Side-chain requirements for a minibinder against an HxlR-type helix-turn-helix protein

A protein surface that mixes nonpolar and charged groups poses a chemical problem: a binder must shield the greasy patches from water without burying polar groups that then lack a partner. The site examined here, on an HTH hxlR-type domain-containing protein from Burkholderiales, presented this mixture across helices, strands and loops. The starting binder was a 78-residue minibinder with four helices.

Target sequence: MRRTSFAKMSCSIARTLELVGDWWTFLIVREAFFGSRKFGEFEKALGIAPNVLTQRLGKLVEGGILVVEATSASGKALSYRLSAKGRDLFPVLVAMLQWGDKHASAPKGPPVRIVARRTGEEIAPMVLRSANGEVLDVSEVMPVAGPGAGQAVRQRMAEIAEMAEVRRAGKG

Starting binder sequence: GKRKLTNEEFAKIYIEAYREWYKKVKEKAGGRDVDEYFDEADARDNYEKIFLKIFIELLKKHGNFDEDDKEEIEENFR

Structure prediction before any mutation:
């Protein structure tokens, strides 16, 4: 399927996919998190073709996920690092890793574990939580219109709420 | 003495180079998926080198670049 621009869509997931929604982009972000900084390091770690890597790095810099900097020693070599915006993707990467470990597992089990620095203990599964910290199941949450909702979104959210009500009433 | 670019200046020049490079890539792809176009095995179309050319030319336009600088930038792509 030809790449579609999601930049103008109201959906936050679609706008996120505009920045990171291709095969290599989350893997590049993962490598930056693991400490890769230079083009050759990304290329070697991923086995990605140089022209594809050039496009993906450029897109990530343009989108503010990576910051390109001149190295301080020379002022001319360049280095890629995660911005604050890019570091905020880490919980998303962890959720993907945990889902993949469960549903698309490697033959010998998870190759990478995420542990707390203080304890060395593996972090808990990513879960939905209420504002008070209560763990919620997917059946205990629903979407509603937010402050940025236009007419189409408000109508869709109202329809979803009505269908949920009908299904509960019909199922007794 | 050459003036050291701020990180902000360097990033702006990089993004300008990327936009110019990617515009050329999209024109050559002619409406095809860019990844599909990149997968065509034509070693003569070394697009990362074209990016480096554009980036180096833009750095020269800002007045702080010579042949030693070119070599350092190229090392980043190895």
């Amino acid at each position: 399927m030809r790449r579609t621009s999601f930049a103008k869509m109201s959906c936050s997931i679609a706008r996120t996919l505009e920045l990171v929604g291709d095969w290599w982009t989350f893997l590049i972000v993962r490598e930056a998190f693991f400490g890769s900084r230079k083009f050759g390091e990304f290329e070697k770690a991923l086995g990605i073709a140089p022209n594809v890597l050039t496009q993906r790095l450029g897109k990530l810099v343009e989108g503010g996920i990576l910051v390109v900097e001149a190295t301080s020693a020379s002022g001319k070599a360049l280095s890629y690092r995660l911005s604050a915006k890019g570091r905020d993707l880490f919980p998303v990467l962890v959720a993907m890793l945990q889902w993949g470990d469960k549903h698309a597992s490697a033959p010998k089990g998870p190759p990478v574990r995420i542990v707390a620095r203080r304890t060395g203990e593996e972090i808990a599964p990513m879960v939905l939580r209420s504002a008070n910290g209560e763990v919620l199941d997917v059946s205990e949450v629903m979407p509603v219109a937010g402050p940025g909702a236009g007419q189409a979104v408000r109508q869709r959210m109202a329809e979803i709420a009505e269908m949920a009500e009908v299904r509960r009433a019909g199922k007794g | 003495g050459k003036r050291k670019l701020t990180n902000e200046e360097f990033a702006k020049i990089y993004i300008e180079a990327y936009r110019e490079w990617y515009k050329k890539v999209k024109e050559k792809a002619g409406g095809r998926d860019v990844d599909e176009y990149f997968d065509e095995a034509d070693a003569r179309d070394n697009y990362e080198k074209i990016f480096l050319k554009i980036f180096i030319e833009l750095l020269k336009k800002h007045g702080n670049f010579d042949e030693d600088d070119k070599e350092e930038i190229e090392e980043n792509f190895r």

No experiment was performed; all structures and effects on binding were computational predictions. Each design was made from the running best and compared with it, and its mutations were carried forward only if it took that place.

1. The first design carried p.Tyr14Met/p.Phe38Asn. Binder Tyr14, in helix 1, had rested against target Val61, Val68, Leu78 and Tyr80, hydrogen-bonding to the last, while Phe38, in helix 2, had lain against target Asn51, Val52 and Gln55. The pair was judged a large loss for predicted binding. No reliable pose emerged. Removing both rings probably sacrificed much buried surface, although the blame could not be divided between them.

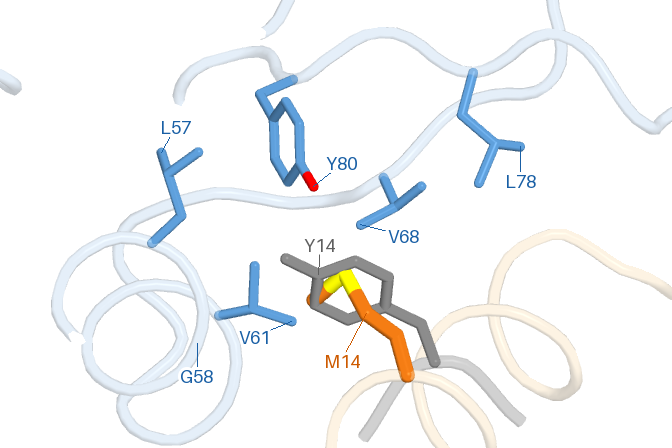
The p.Tyr14Met site near target Val61, Val68, Leu78 and Tyr80, with the old side chain gray, the new one orange and target residues blue. Only one of the repeated predictions is pictured each time, with dashes for its possible hydrogen bonds; only those that persist from model to model count as bonds in the text.

2. In p.Tyr18Leu/p.Arg19Phe, neighbouring residues of helix 1 changed together. Tyr18 had touched target Gln55, Gly58, Lys59 and Glu62, with a hydrogen bond to Gln55, and Arg19 had formed a salt bridge with target Glu62. For this binder, the mutations severely hindered predicted binding. The complex could not be modelled with confidence. Loss of the flat ring, the charge pair or both may have been responsible.

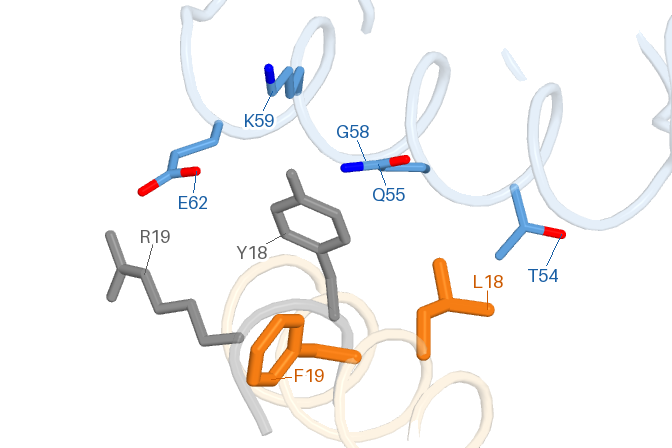
The p.Tyr18Leu/p.Arg19Phe sites beside target Gln55, Gly58, Lys59 and Glu62.

3. The next design combined p.Tyr14Lys/p.Asp35Arg. Tyr14 had covered the target patch around Val61 and Leu78, and Asp35, in helix 2, had paired with target Arg56. The prediction was for sharply reduced binding. The binder found no dependable placement. Either mutation was a plausible cause, since lysine would bring charge into a nonpolar patch and arginine would face another positive side chain.

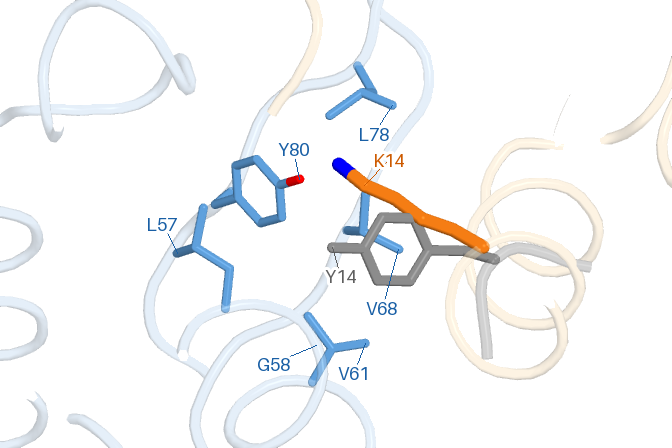
The p.Tyr14Lys variant laid onto the earlier design's pose, near target Val61, Val68, Leu78 and Tyr80.

4. The mutation p.Ile73Glu altered a helix 4 residue that had leaned on target Lys76. The modelled hold on the target became looser. Glu73 made no lasting contact, the pose shifted, and the salt bridge from binder Asp69 to target Lys76 disappeared, despite some new contacts elsewhere. A nonpolar residue here may have helped to seat the helix, a role that an acid would fill poorly.

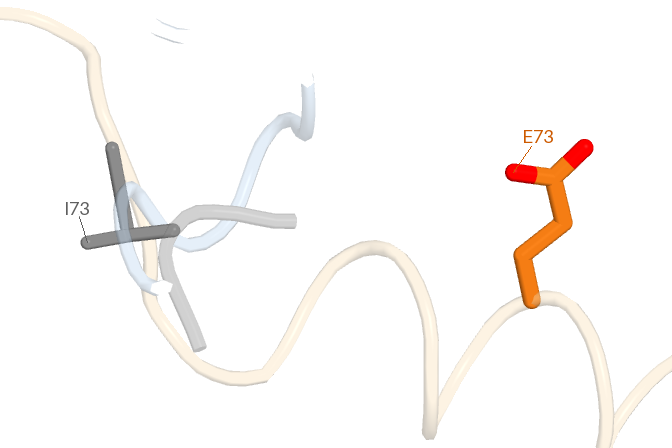
The p.Ile73Glu site, with the old binder laid onto the new pose and no target residue close enough to be drawn.

5. Here p.Arg19Phe was examined alone, at the residue that had packed against target Glu62 and paired with its charge. This form of the binder was predicted to grip the target far less tightly. No trustworthy pose remained, presumably because phenylalanine could not partner the carboxylate. This mutation could therefore have accounted for the result of design 2, leaving the effect of Leu18 unresolved.

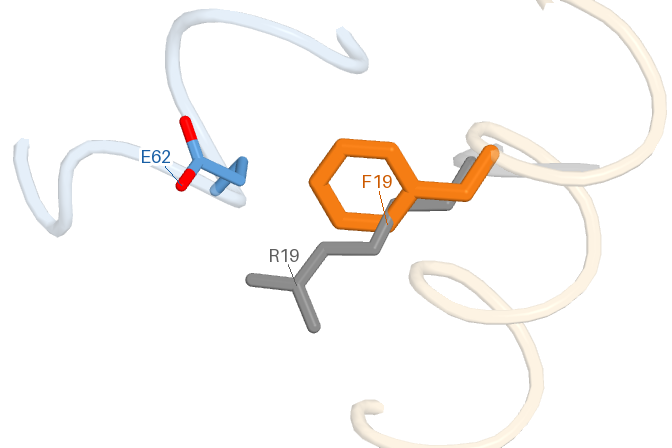
The p.Arg19Phe site beside target Glu62.

6. The pair p.Tyr18Phe/p.Val34Phe involved Tyr18, which had hydrogen-bonded to target Gln55, and Val34, a helix 2 residue without steady target contact. The calculation placed the design above the running best, which it replaced. Phe18 still lay along target Gln55, Gly58 and Lys59, Phe34 reached target Asn51 and Gln55, and binder Arg44 gained a salt bridge to target Glu43. The hydroxyl thus appeared dispensable, but neither mutation could be credited separately.

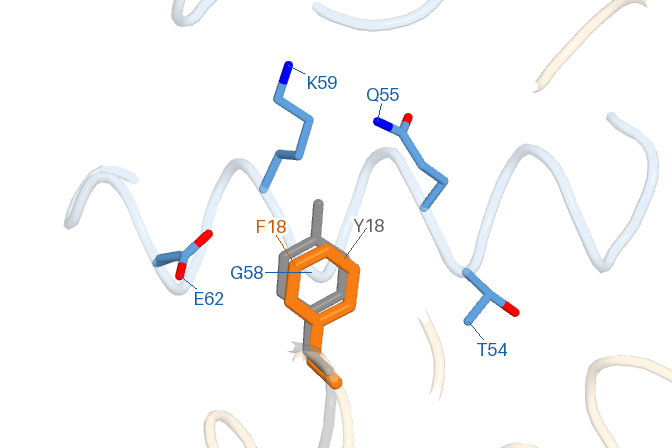
The p.Tyr18Phe site among target Gln55, Gly58, Lys59 and Glu62.

7. In p.Tyr22Gly/p.Asp69Asn, the outgoing residues were Tyr22 of helix 1, which had touched target Gln55, and Asp69 of helix 4, which had formed a salt bridge with target Lys76. On the predictions, this amounted to a loss for binding. Gly22 offered no contact and Asn69 only grazed Lys76. The missing charge, the missing ring and glycine's tendency to destabilise helices could all have contributed.

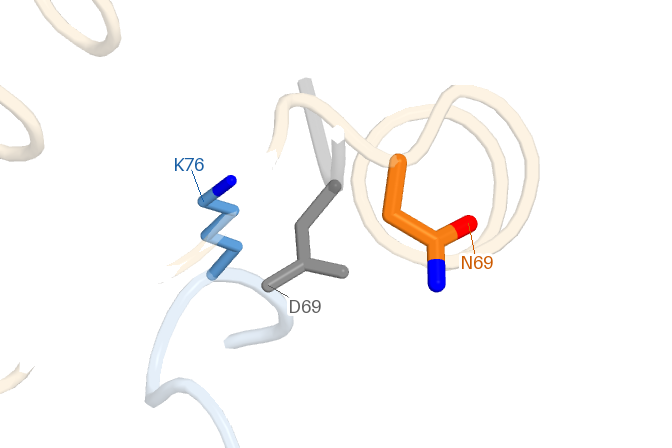
The p.Asp69Asn site beside target Lys76.

8. The design p.Phe10Lys/p.Phe18Glu changed two rings of helix 1. Phe10 had covered target Val68, Glu69, Ala70 and Leu78, and Phe18 had covered target Gln55, Gly58 and Lys59. Together the mutations greatly hindered modelled binding, and no credible pose was obtained. Although target Glu69 and Lys59 offered opposite charges nearby, such pairing probably could not repay the lost packing and the cost of removing water from charged groups.

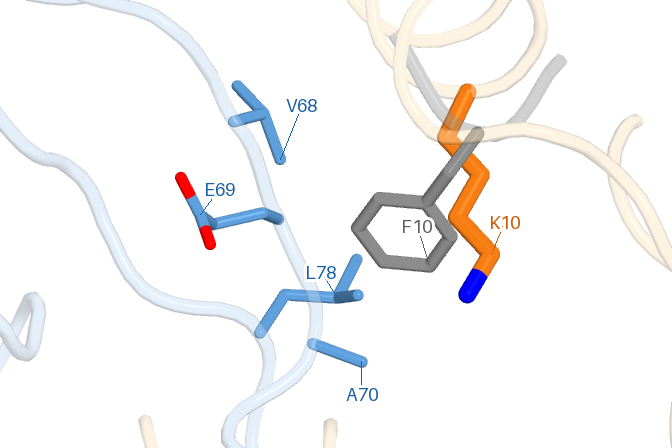
The p.Phe10Lys site near target Val68, Glu69, Ala70 and Leu78.

9. The mutation p.Asn76Glu concerned a helix 4 residue that had touched target Ala77 and hydrogen-bonded to the backbone of target Lys76. The computed verdict was reduced binding. Glu76 merely brushed target Lys38 and Ala77, and the hydrogen bond was gone. Asparagine's amide can donate a hydrogen bond whereas a carboxylate cannot, which may explain the difference.

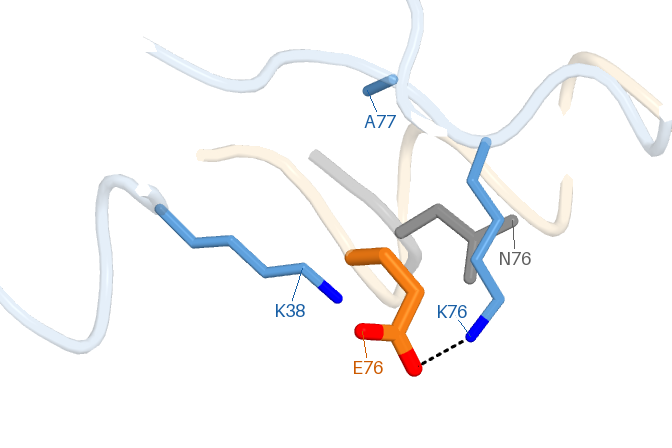
The p.Asn76Glu site near target Lys38, Lys76 and Ala77.

10. With p.Phe51Thr, the change fell in helix 3, where the ring had rested on target Thr54. The predicted hold was much looser, with no well-defined pose. So modest a contact did not readily explain the size of the effect; the ring may also have supported the binder's own core.

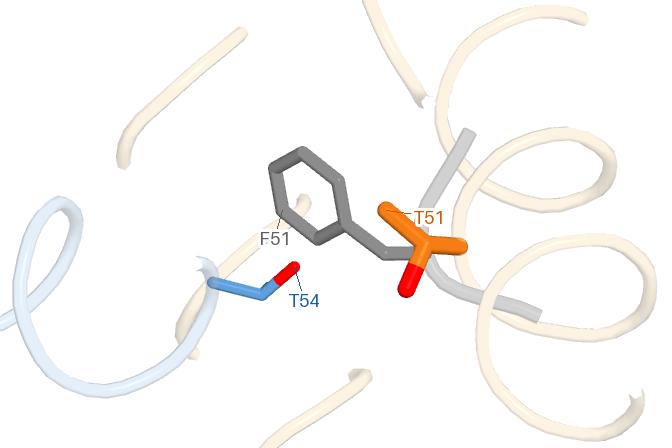
The p.Phe51Thr site beside target Thr54.

11. Also in helix 3, p.Tyr47Leu replaced a residue that had been lying against target Phe39. The leucine form was predicted to grip more tightly and became the running best. Leu47 packed on target Asn51, to which binder Phe38 gained a backbone hydrogen bond, and binder Asn7 reached target Glu69. Binder Tyr22 and Phe34 lost contacts. The smaller side chain may have allowed a better seating around Asn51.

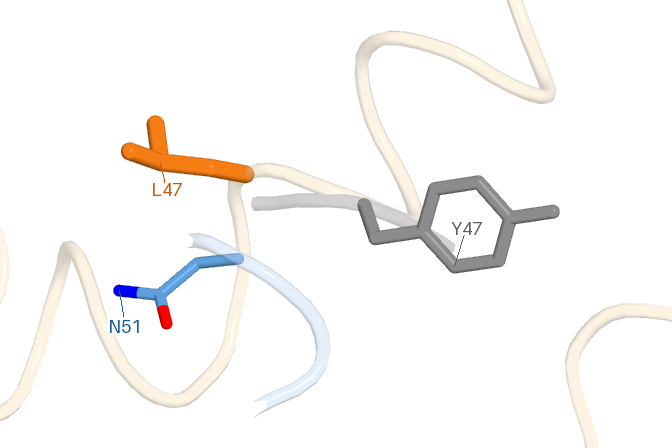
The p.Tyr47Leu site beside target Asn51, with the old binder laid onto the new pose.

12. The adjacent mutation p.Glu48Gln changed a side chain that had packed on target Pro50. In predicted binding, it fell below the running best. Gln48 touched target Phe39 instead, and the backbone hydrogen bond from binder Phe38 to target Asn51 was lost. Glu48 had shown no salt bridge to the target, so the contacts did not explain why its charge should matter.

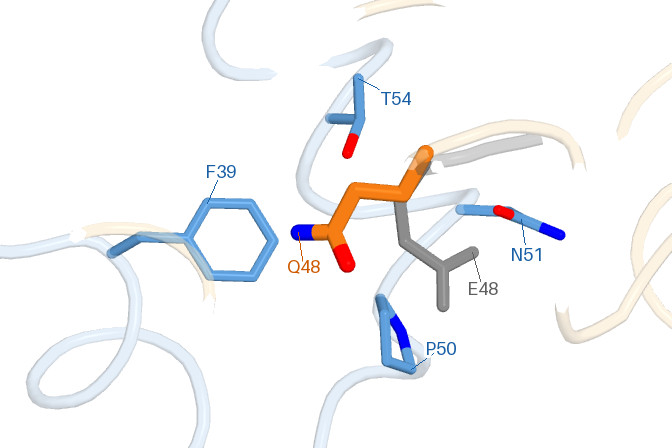
The p.Glu48Gln site near target Phe39, Pro50, Asn51 and Thr54.

13. The mutation p.Asp33Ser lay in the loop before helix 2, where aspartate had only skimmed target Met1. It proved essentially a non-event for predicted binding and was not retained. Ser33 had no steady contact, as suited an apparently peripheral position. New contacts elsewhere, including a salt bridge from binder Arg78 to target Glu43, brought no net advantage.

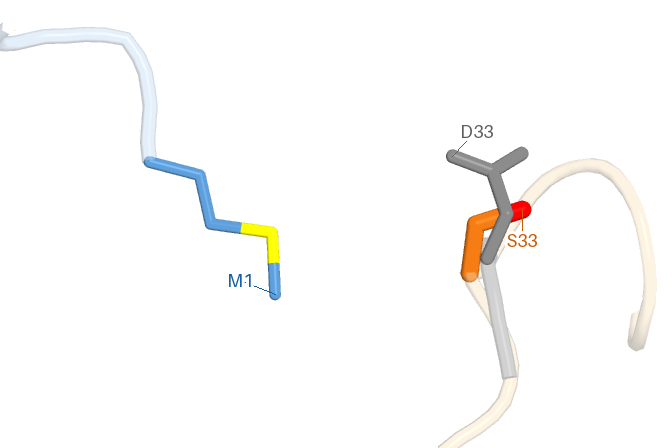
The p.Asp33Ser site near target Met1.

14. The design p.Asn7Gln/p.Ile73Leu made conservative exchanges in helices 1 and 4. Asn7 had touched target Glu69 and hydrogen-bonded to the backbone of target Ala70, while Ile73 had grazed target Ala77. The pair helped predicted binding and became the running best. Gln7 preserved both interactions, and Leu73 lightly touched target Lys76 and Leu78. Binder Arg78 now packed on target Phe39 and paired with target Glu43. Both new residues favor helices more than their predecessors, which may have helped, but their effects were not separated.

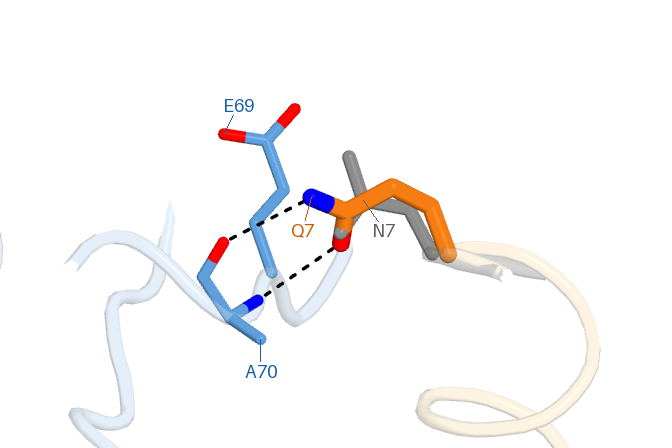
The p.Asn7Gln site beside target Glu69 and Ala70.

15. Next, p.Asp69Asn was tested by itself, at the binder's salt bridge to target Lys76. The calculation indicated reduced binding. Asn69 kept no steady contact, and binder Arg78 left target Phe39. Because asparagine nearly matches aspartate in size, the negative charge was probably what mattered, consistent with design 7.

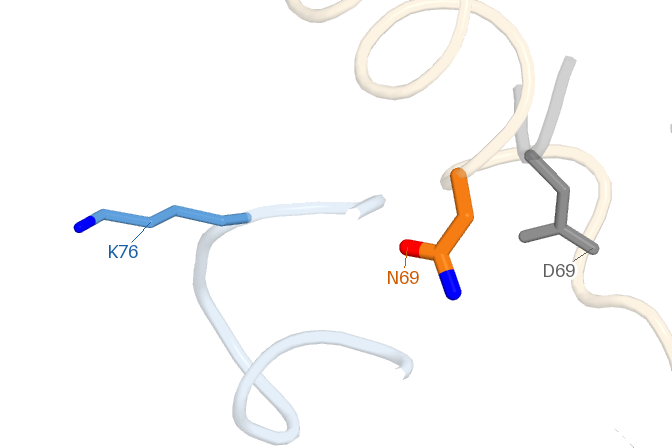
The single p.Asp69Asn mutation near target Lys76.

16. In p.Arg32Tyr/p.Arg78Ile, two loop arginines changed. Arg32 had made no steady target contact, whereas the terminal Arg78 had packed on target Phe39 and paired with target Glu43. The computed hold loosened greatly. Tyr32 remained out of contact, Ile78 scarcely reached target Gly40 and Glu43, and binder Ala43 lost its backbone hydrogen bond to target Asn51. Loss of the terminal arginine's interactions was the likelier cause, though an indirect effect of Tyr32 could not be excluded.

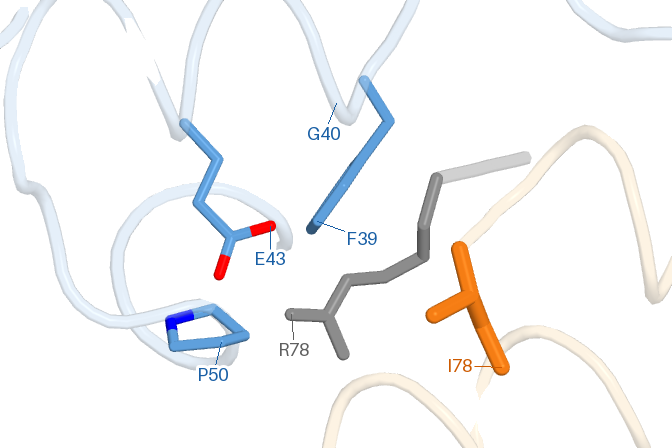
The p.Arg78Ile site near target Phe39, Gly40, Glu43 and Pro50.

17. The pair p.Phe38Asp/p.Ala43Gly altered residues of helices 2 and 3 that had each made a backbone hydrogen bond with target Asn51; Phe38 had also packed on target Asn51, Val52 and Gln55. This form was expected to grip less tightly. Neither new residue kept a steady contact, and the salt bridges of binder Asp35 and Arg78 disappeared. Ring removal and added backbone flexibility may both have unsettled this region.

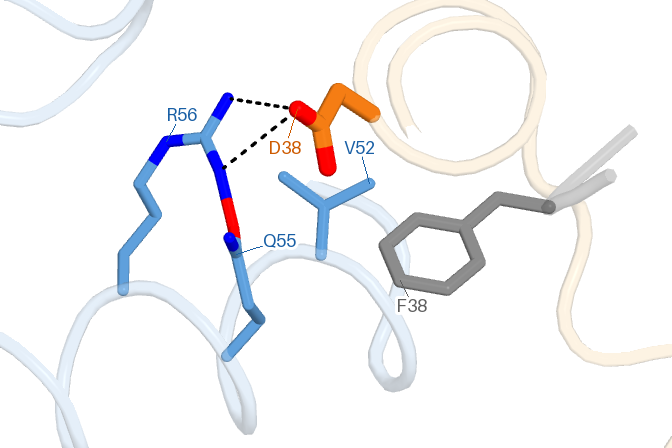
The p.Phe38Asp site near target Val52, Gln55 and Arg56, with the old binder laid onto the new pose.

18. The mutation p.Lys4Pro affected the binder's N-terminal loop, where lysine had brushed target Ala73 and Ser74. Predicted binding stood about level with the running best, and the mutation was not kept. Pro4 made no lasting contact, suggesting that this position contributed little.

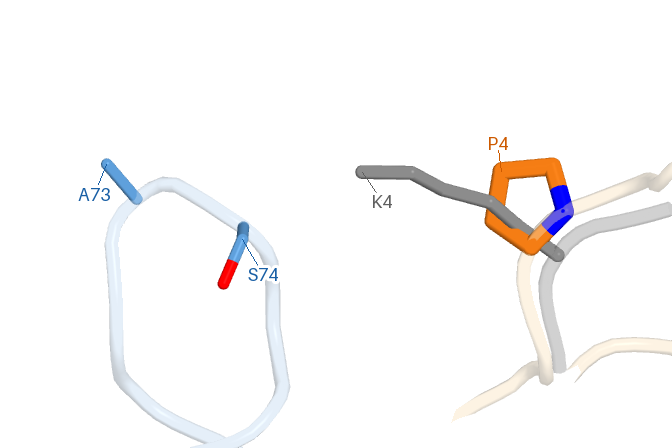
The p.Lys4Pro site near target Ala73 and Ser74.

The overall best was design 14, which carried p.Asn7Gln/p.Tyr18Phe/p.Val34Phe/p.Tyr47Leu/p.Ile73Leu. Its predicted binding was far better than that of the starting binder, and its interface was modelled with confidence.

Final binder sequence: GKRKLTQEEFAKIYIEAFREWYKKVKEKAGGRDFDEYFDEADARDNLEKIFLKIFIELLKKHGNFDEDDKEELEENFR

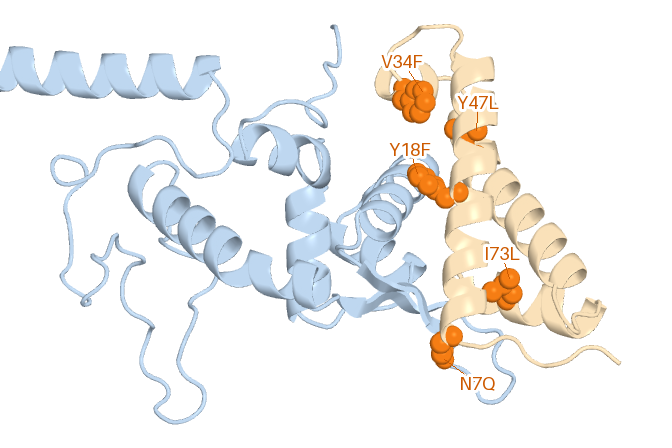
The whole final complex, with the target pale blue, the binder pale orange and side chains that differ from the start shown as orange spheres.

Taken together, the predictions favored an aromatic interface supported by complementary charges. Binder Phe10 and Tyr14 covered the target surface around Val61, Val68, Ala70 and Leu78, Phe18 lay over target Gly58, and Phe38 and Phe51 met target Val52 and Thr54, respectively. Every design that exchanged one of these rings for a nonaromatic residue fared worse, although only position 51 was tested alone.

Among polar residues, single mutations supported a positive side chain at binder position 19 for target Glu62, acids at 69 for target Lys76 and at 48 near target Pro50, and asparagine over glutamate at 76. Evidence for binder Asp35 opposite target Arg56, and Arg78 opposite target Glu43, came only from paired mutations. The models also favored leucine over tyrosine at binder position 47, with backbone hydrogen bonds to target Asn51 nearby, and a nonpolar residue at 73, while loop positions 4 and 33 tolerated change. They argued against shrinking the central rings, placing charges on nonpolar patches, and depriving the target's charged residues of their partners.